Mutating a minibinder against a Thermofilaceae GST N-terminal domain-containing protein

The target is a GST N-terminal domain-containing protein from Thermofilaceae, or possibly one domain of it.

Target sequence: MFKRNGAVGILFVDGGEESKRLLTKFSVSKLLEKLKVVDVSKNGLRGWLLLEYGTTEVPLLVTEDAVLSDPKSIEEYVEKLRKQ

Starting binder sequence: NEEEEEVEFSPAARRRLIKRLAKLIYKLFRSRKYKGGKGKIARKLYRGMSARQVQQKIIRNLEQMSDNEINNVGRRLMQMLQ

The two are predicted to dock like this:
């Protein structure tokens, strides 16, 4: 599922403002290291995302037990990783 | 060899293709996303939306893609519907 290297989920992003805001926030707090980051603005991945998860909207967090498309929900989930 | 082909649609052909793809993608969403764990998650993402609303949202997202990307979506979709 996720690798033993600490990744607990995949954060799909693009160059949009919300994606940049979350990346900056998680990077500063060292929480980004817990995530695999995929930029869907390249190599046709946005189309792949649409077909795989039914949405092109990013930021999108996919974990073992959840798919979160709301930036606030993503922030809350990732902040819980700090407490764990 | 099978490399990505560059395509260019007329405006009318592009619009018609996008509408058809949106209907097929919605059909895929119903058949694949709701049978298992991914289905439950995908339905949560579209909670409260009618079929028409979901298709319109898919149309808007496809309209922002290049002709090449739309064509690639079509090819991948056909593989997934087999």

All the structures and binding outcomes here are computed predictions, and none has been measured in an experiment.

Round 1 makes I25F/V73H, in binder helices 1 and 4, and is predicted to weaken binding. In the starting design, I25 rests against target L51, and V73 against target G47 and L51. The mutant cannot be placed reliably on the target, so its contacts are unknown. Two larger rings may crowd a patch that suits compact aliphatic side chains, though neither mutation can be singled out. The starting design remains the parent sequence, the one on which the next mutations are made.

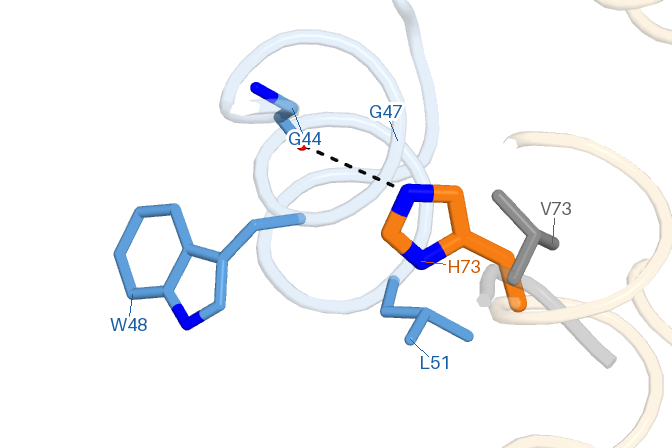
V73H with target G44, G47, W48 and L51, showing the old side chain in gray, the new one in orange and target residues in blue. Throughout, dashed lines are the polar contacts of just the one model drawn; the text counts only contacts that most of the models share.

Round 2 tries N72R in helix 4 and leaves predicted binding about the same. N72 has no consistent contact, and the longer arginine only grazes target N43 and G44. Elsewhere, binder K38 gains packing against target E52. Position 72 seems too peripheral for the extra reach to matter, and the mutation is not kept.

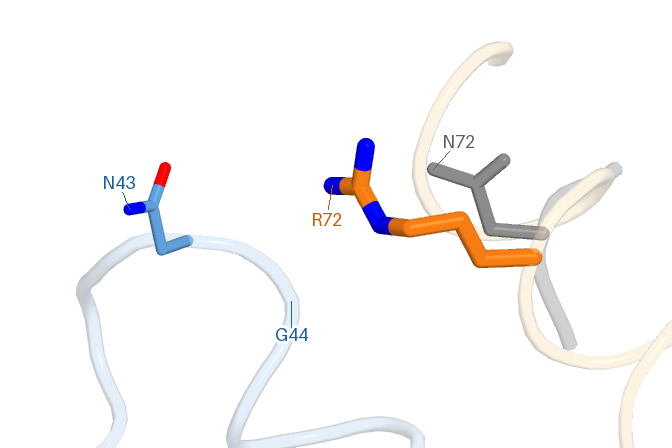
N72R with target N43 and G44.

In round 3, I41V/E69D ranks about level with the parent sequence. In helix 2, valine still meets target V67 as isoleucine does. In helix 4, aspartate keeps the packing against target G44, while the hydrogen bond moves from the target backbone at G47 to that at G44. Each side chain loses a carbon but keeps its chemistry, which probably explains the tolerance. Neither change is carried forward.

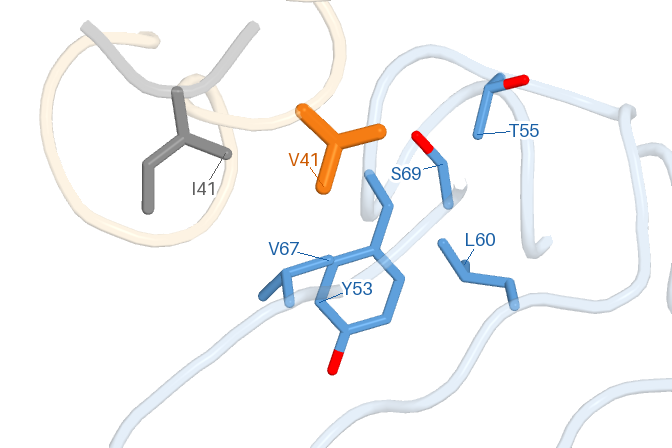
I41V with target Y53, T55, L60, V67 and S69, the old binder overlaid on the new pose.

Round 4 puts V73Q/L77R into helix 4 and is expected to hurt. Both original residues lie against target L51, with V73 also covering target G47, and the mutant has no dependable binding mode. An amide and a charged group are costly to remove from water, so they plausibly make poor covers for a leucine. The pair is dropped.

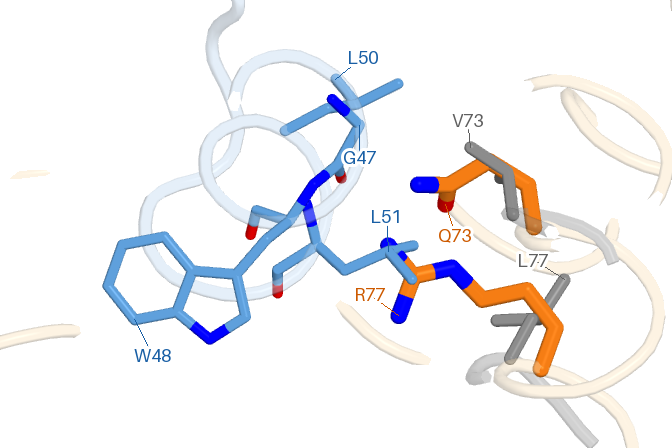
V73Q/L77R with target G47, W48, L50 and L51, the variant overlaid on the earlier design's pose.

Round 5 tests L77F alone, with no appreciable change in predicted binding. The leucine packs against target L51, whereas the phenylalanine only brushes it, and binder E69 loses its packing with target G44. Position 77 apparently accepts another hydrophobic side chain even with a looser fit. The parent sequence keeps leucine.

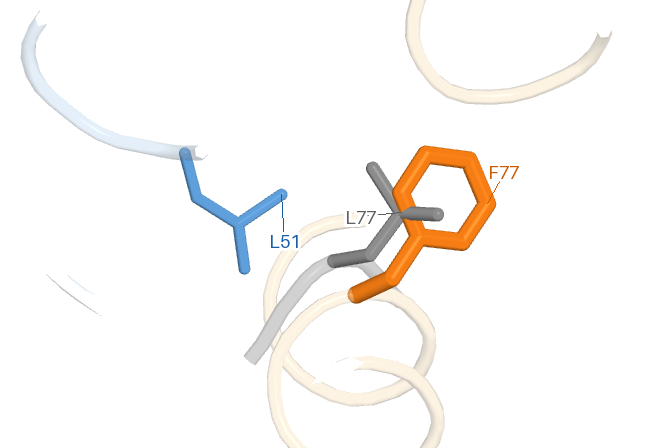
L77F with target L51.

Round 6 introduces Y46S/L62W, which is predicted to impair binding. Y46, in helix 2, lies against target G54 and hydrogen bonds to its backbone, while L62, in helix 3, meets target L50. The mutant's placement is too uncertain to interpret. Serine may be too short to reach the backbone that the glycine leaves exposed, or tryptophan too bulky for the leucine's space. Both are discarded.

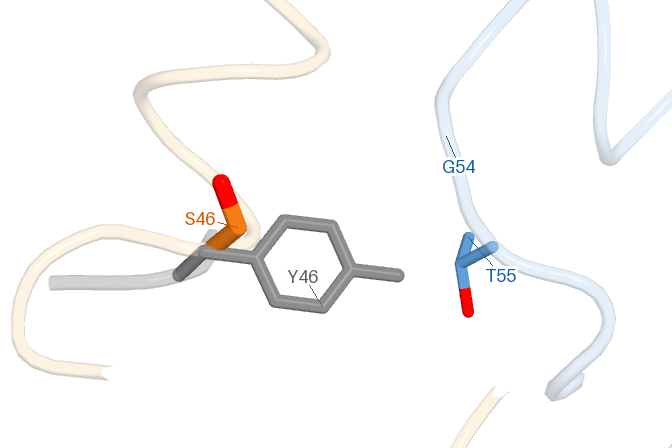
Y46S with target G54 and T55.

Round 7 brings N61H/M65L and is predicted to strengthen binding. In helix 3, N61 packs against and hydrogen bonds to target T56. Histidine keeps those interactions and extends across target L50, T55 and E57. In the following loop, M65 contacts target G47, whereas L65 contacts target R46. A flat ring that can also hydrogen bond seems well suited to this partly polar surface, but the gain belongs to the pair. Both enter the parent sequence.

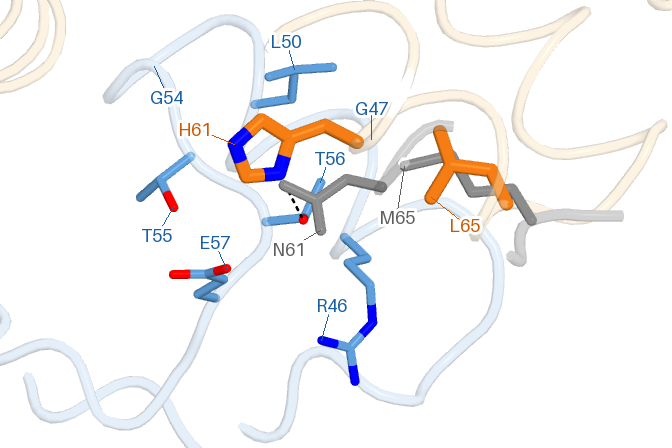
N61H/M65L with target R46, G47, L50, G54, T55, T56 and E57.

With Y34I/E69K, round 8 ranks far lower. Y34, in the loop after helix 1, packs against target L51 and hydrogen bonds to the target backbone at L51 and E52. Binder E69 by now only skims target G44, R46 and G47. No trustworthy pose emerges for the mutant. Isoleucine lacks the reach and hydroxyl of tyrosine, and lysine puts a positive charge near target R46, so either could contribute. Neither is kept.

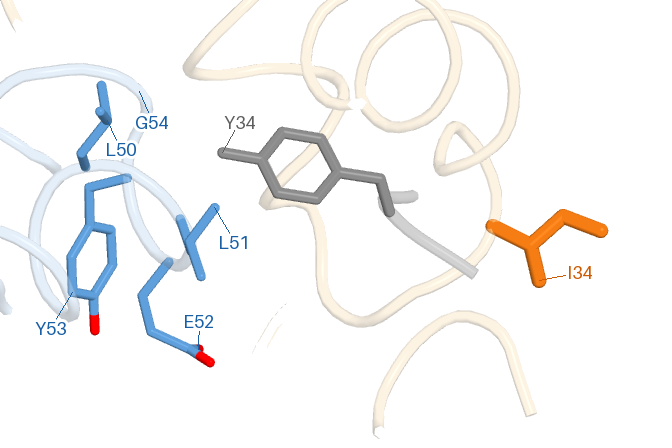
Y34I with target L50, L51, E52, Y53 and G54, the variant overlaid on the earlier design's pose.

Round 9 makes A42V in helix 2 and is predicted to improve binding. Alanine hardly reaches target Y53 and G54, while valine packs against both. Since this is the only mutation, the gain can be assigned to it, most likely because the added methyl groups fill a small gap. V42 joins the parent sequence.

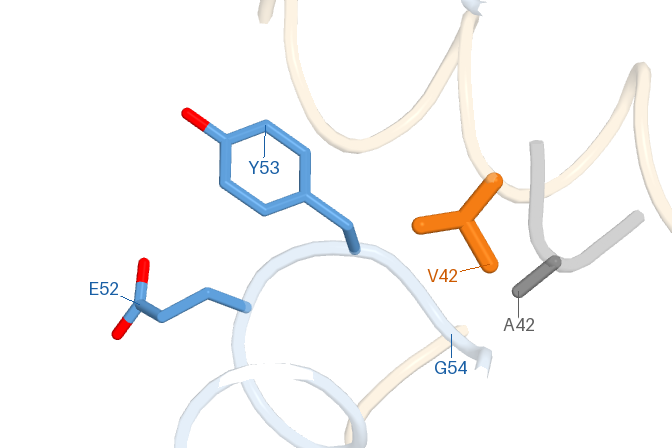
A42V with target E52, Y53 and G54.

Round 10 tries K38R, also in helix 2, and is expected to make little difference. Lysine already forms a salt bridge with target E52. Arginine keeps it and adds packing, and binder R76 also gains a salt bridge to that glutamate. Either positive side chain seems adequate, and the added contacts bring no clear advantage. K38 stays.

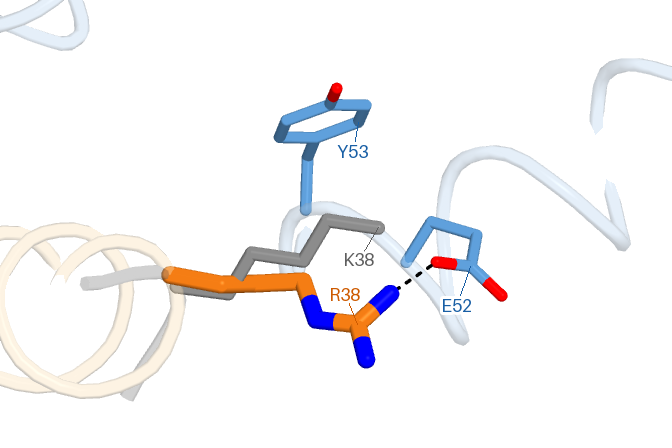
K38R with target E52 and Y53.

In round 11, L45V/H61R is predicted to weaken binding greatly. L45, in helix 2, contacts target V67. H61 lies across target L50, T55, T56 and E57, with hydrogen bonds to both the side chain and backbone of T56. The mutant finds no convincing position on the target. Arginine may fail to reproduce the ring's fit, and valine is shorter and less favorable in a helix than leucine. The parent sequence is unchanged.

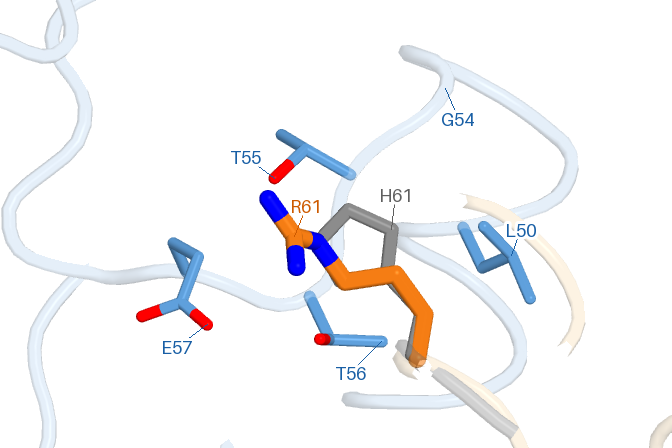
H61R with target L50, G54, T55, T56 and E57.

Round 12 tests H61K by itself, and it ranks lower. Lysine forms a salt bridge with target E57 but gives up the histidine's packing and its hydrogen bonds to target T56. Hydrogen bonds from binder Q64 to target T56 and from binder Y34 to the target E52 backbone also disappear. A charge pair appears to be a poor trade for the close fit of the ring, and H61 is retained.

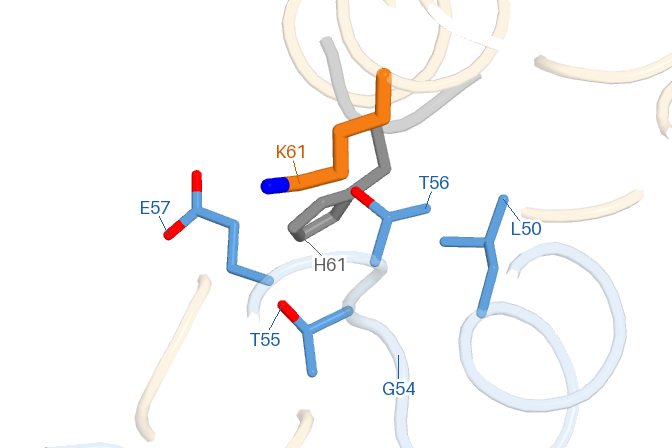
H61K with target L50, G54, T55, T56 and E57.

Round 13 combines V42T/E69D, and predicted binding holds roughly steady. Threonine resembles valine in shape but is more polar, and packing against target Y53 and G54 gives way to light contact with these and target E52. At binder position 69, a faint contact with target G44 and R46 shrinks to G44 alone. Binder L65 gains packing with target G47, which might offset the losses. The pair is not adopted.

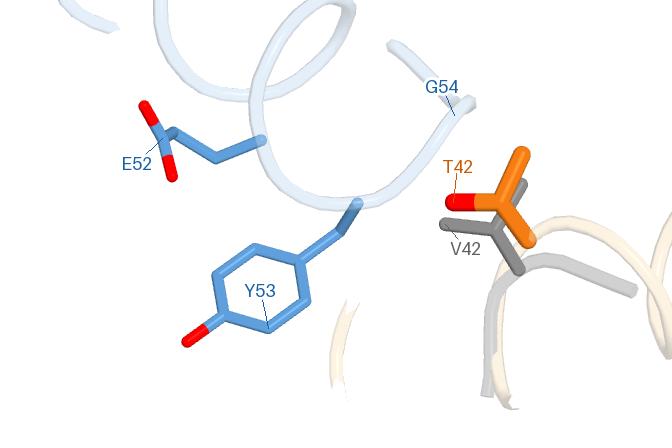
V42T with target E52, Y53 and G54.

Round 14 makes L28G/R76V, in helices 1 and 4, and is expected to hurt badly. L28 has only a light contact with target L51, which glycine loses, while valine at 76 packs against L51 as arginine does. Binder Y34 loses its hydrogen bond to the target E52 backbone. These modest changes do not explain so large a drop. Glycine may destabilize helix 1, or the arginine's charge may matter near target E52. Both mutations are rejected.

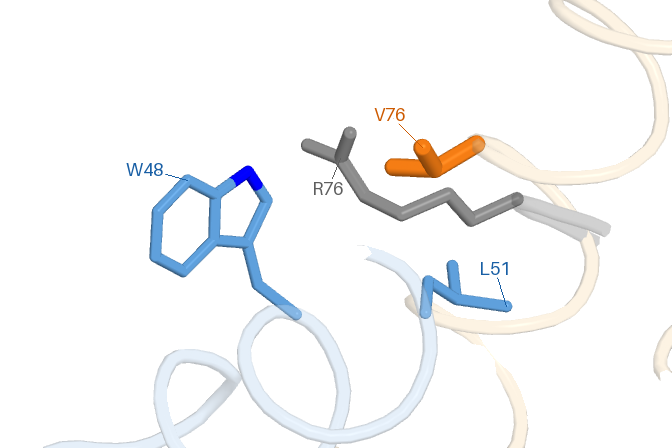
R76V with target W48 and L51.

Round 15 places G37L/I41A in helix 2, and the design ranks higher. G37 has no lasting contact, but leucine reaches target D65, A66 and V67, and alanine at 41 still meets V67. Binder K38 gains packing with target Y53, and binder R76 a salt bridge with target E52. In exchange, binder V42 and Y46 lose packing with target Y53 and G54 respectively, and binder Y34 loses its bond to the target E52 backbone. Positions 37 and 41 are about a helical turn apart, so shifting bulk between them may cover this target loop better. Both pass into the parent sequence.

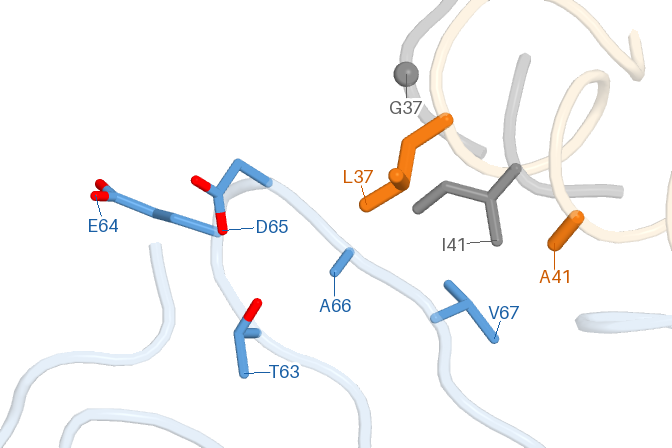
G37L/I41A with target T63, E64, D65, A66 and V67.

Round 16 introduces I25T/G39A and is expected to help. In helix 1, threonine makes only glancing contact with target L51, where isoleucine packs. Position 39, in helix 2, has no regular target contact before or after, so direct contacts do not explain the gain. Elsewhere, binder L28 settles against target L51, binder Y34 recovers its bond to the target E52 backbone, and binder Y46 again packs against target G54. Alanine may steady helix 2, or the smaller threonine may let its neighbors approach. The two are carried forward together.

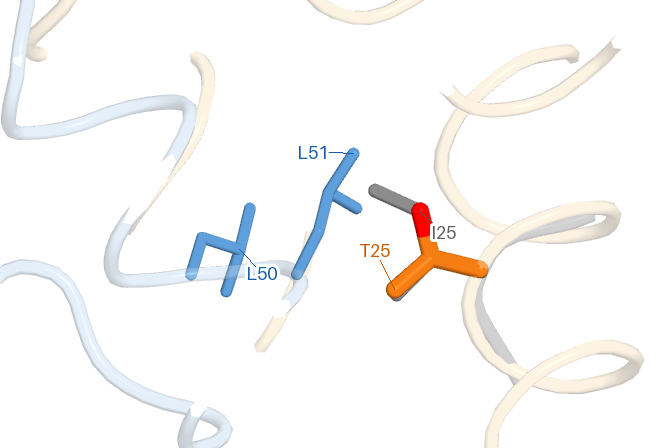
I25T with target L50 and L51.

In round 17, H61K/Q64S in helix 3 is predicted to impair binding. Lysine packs against target T55 and pairs with target E57, but loses the histidine's contacts with target L50 and T56. Serine lacks the glutamine's hydrogen bond to T56, and binder Y46 loses packing with target G54. As in round 12, letting go of T56 is a likely cost, though the share due to Q64S is unknown. Neither mutation is kept.

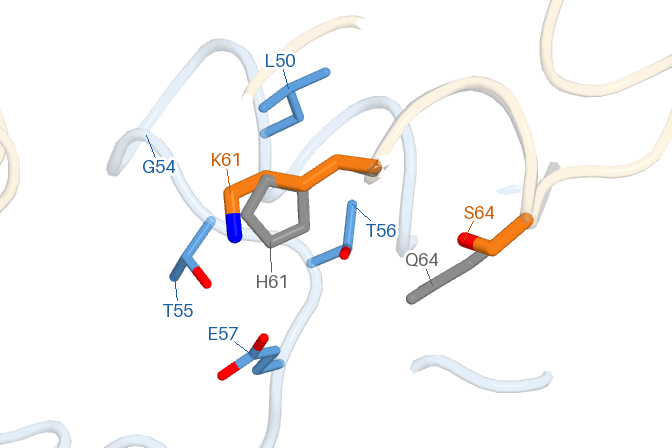
H61K/Q64S with target L50, G54, T55, T56 and E57.

The best design is the parent sequence from round 16, carrying I25T/G37L/G39A/I41A/A42V/N61H/M65L. It ranks far higher than the starting design, and its interface is predicted with confidence.

Final binder sequence: NEEEEEVEFSPAARRRLIKRLAKLTYKLFRSRKYKGLKAKAVRKLYRGMSARQVQQKIIRHLEQLSDNEINNVGRRLMQMLQ

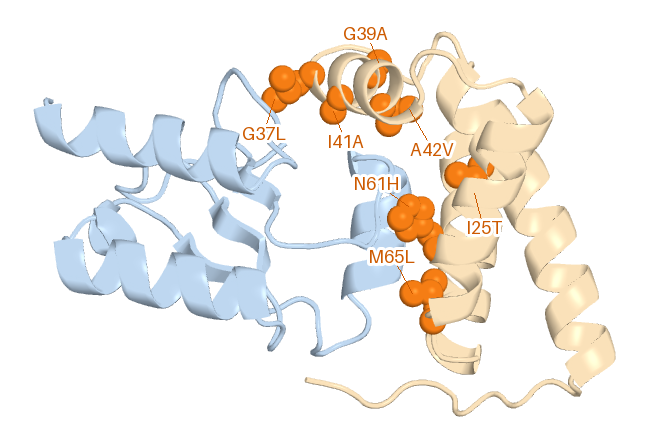
The whole final complex, with the target in pale blue, the binder in pale orange and the side chains that differ from the start as orange spheres.

Against this target, the predictions favor a largely hydrophobic cover for the helix bearing L50 and L51. Binder L62 meets the first, while binder L28, V73, L77 and M80 gather around the second. Phenylalanine is tolerated at 77. Beside this patch, binder K38 and R76 supply positive charge for target E52, and arginine serves about equally at 38.

Along target L51 to E57, the favored design uses rings and hydrogen bonds. Binder Y34 and Y46 bond to the target backbone, binder F29 rests on target G54, and binder H61 and Q64 hold target T56. The clearest preferences, each tested alone, are histidine over lysine at 61 and valine over alanine at 42, although the valine's packing does not persist in the final model. Binder L37 with A41, covering target D65 to V67, is supported only as a pair, as is binder T25 with A39. Binder L65 is supported only alongside H61.

The predictions argue against trading the ring at 61 for a long, positively charged side chain. Less certainly, because the evidence comes from paired mutations, they also disfavor larger polar residues at 73, a charge at 77, glycine at 28 together with loss of the arginine at 76, and removal of the tyrosines at 34 and 46.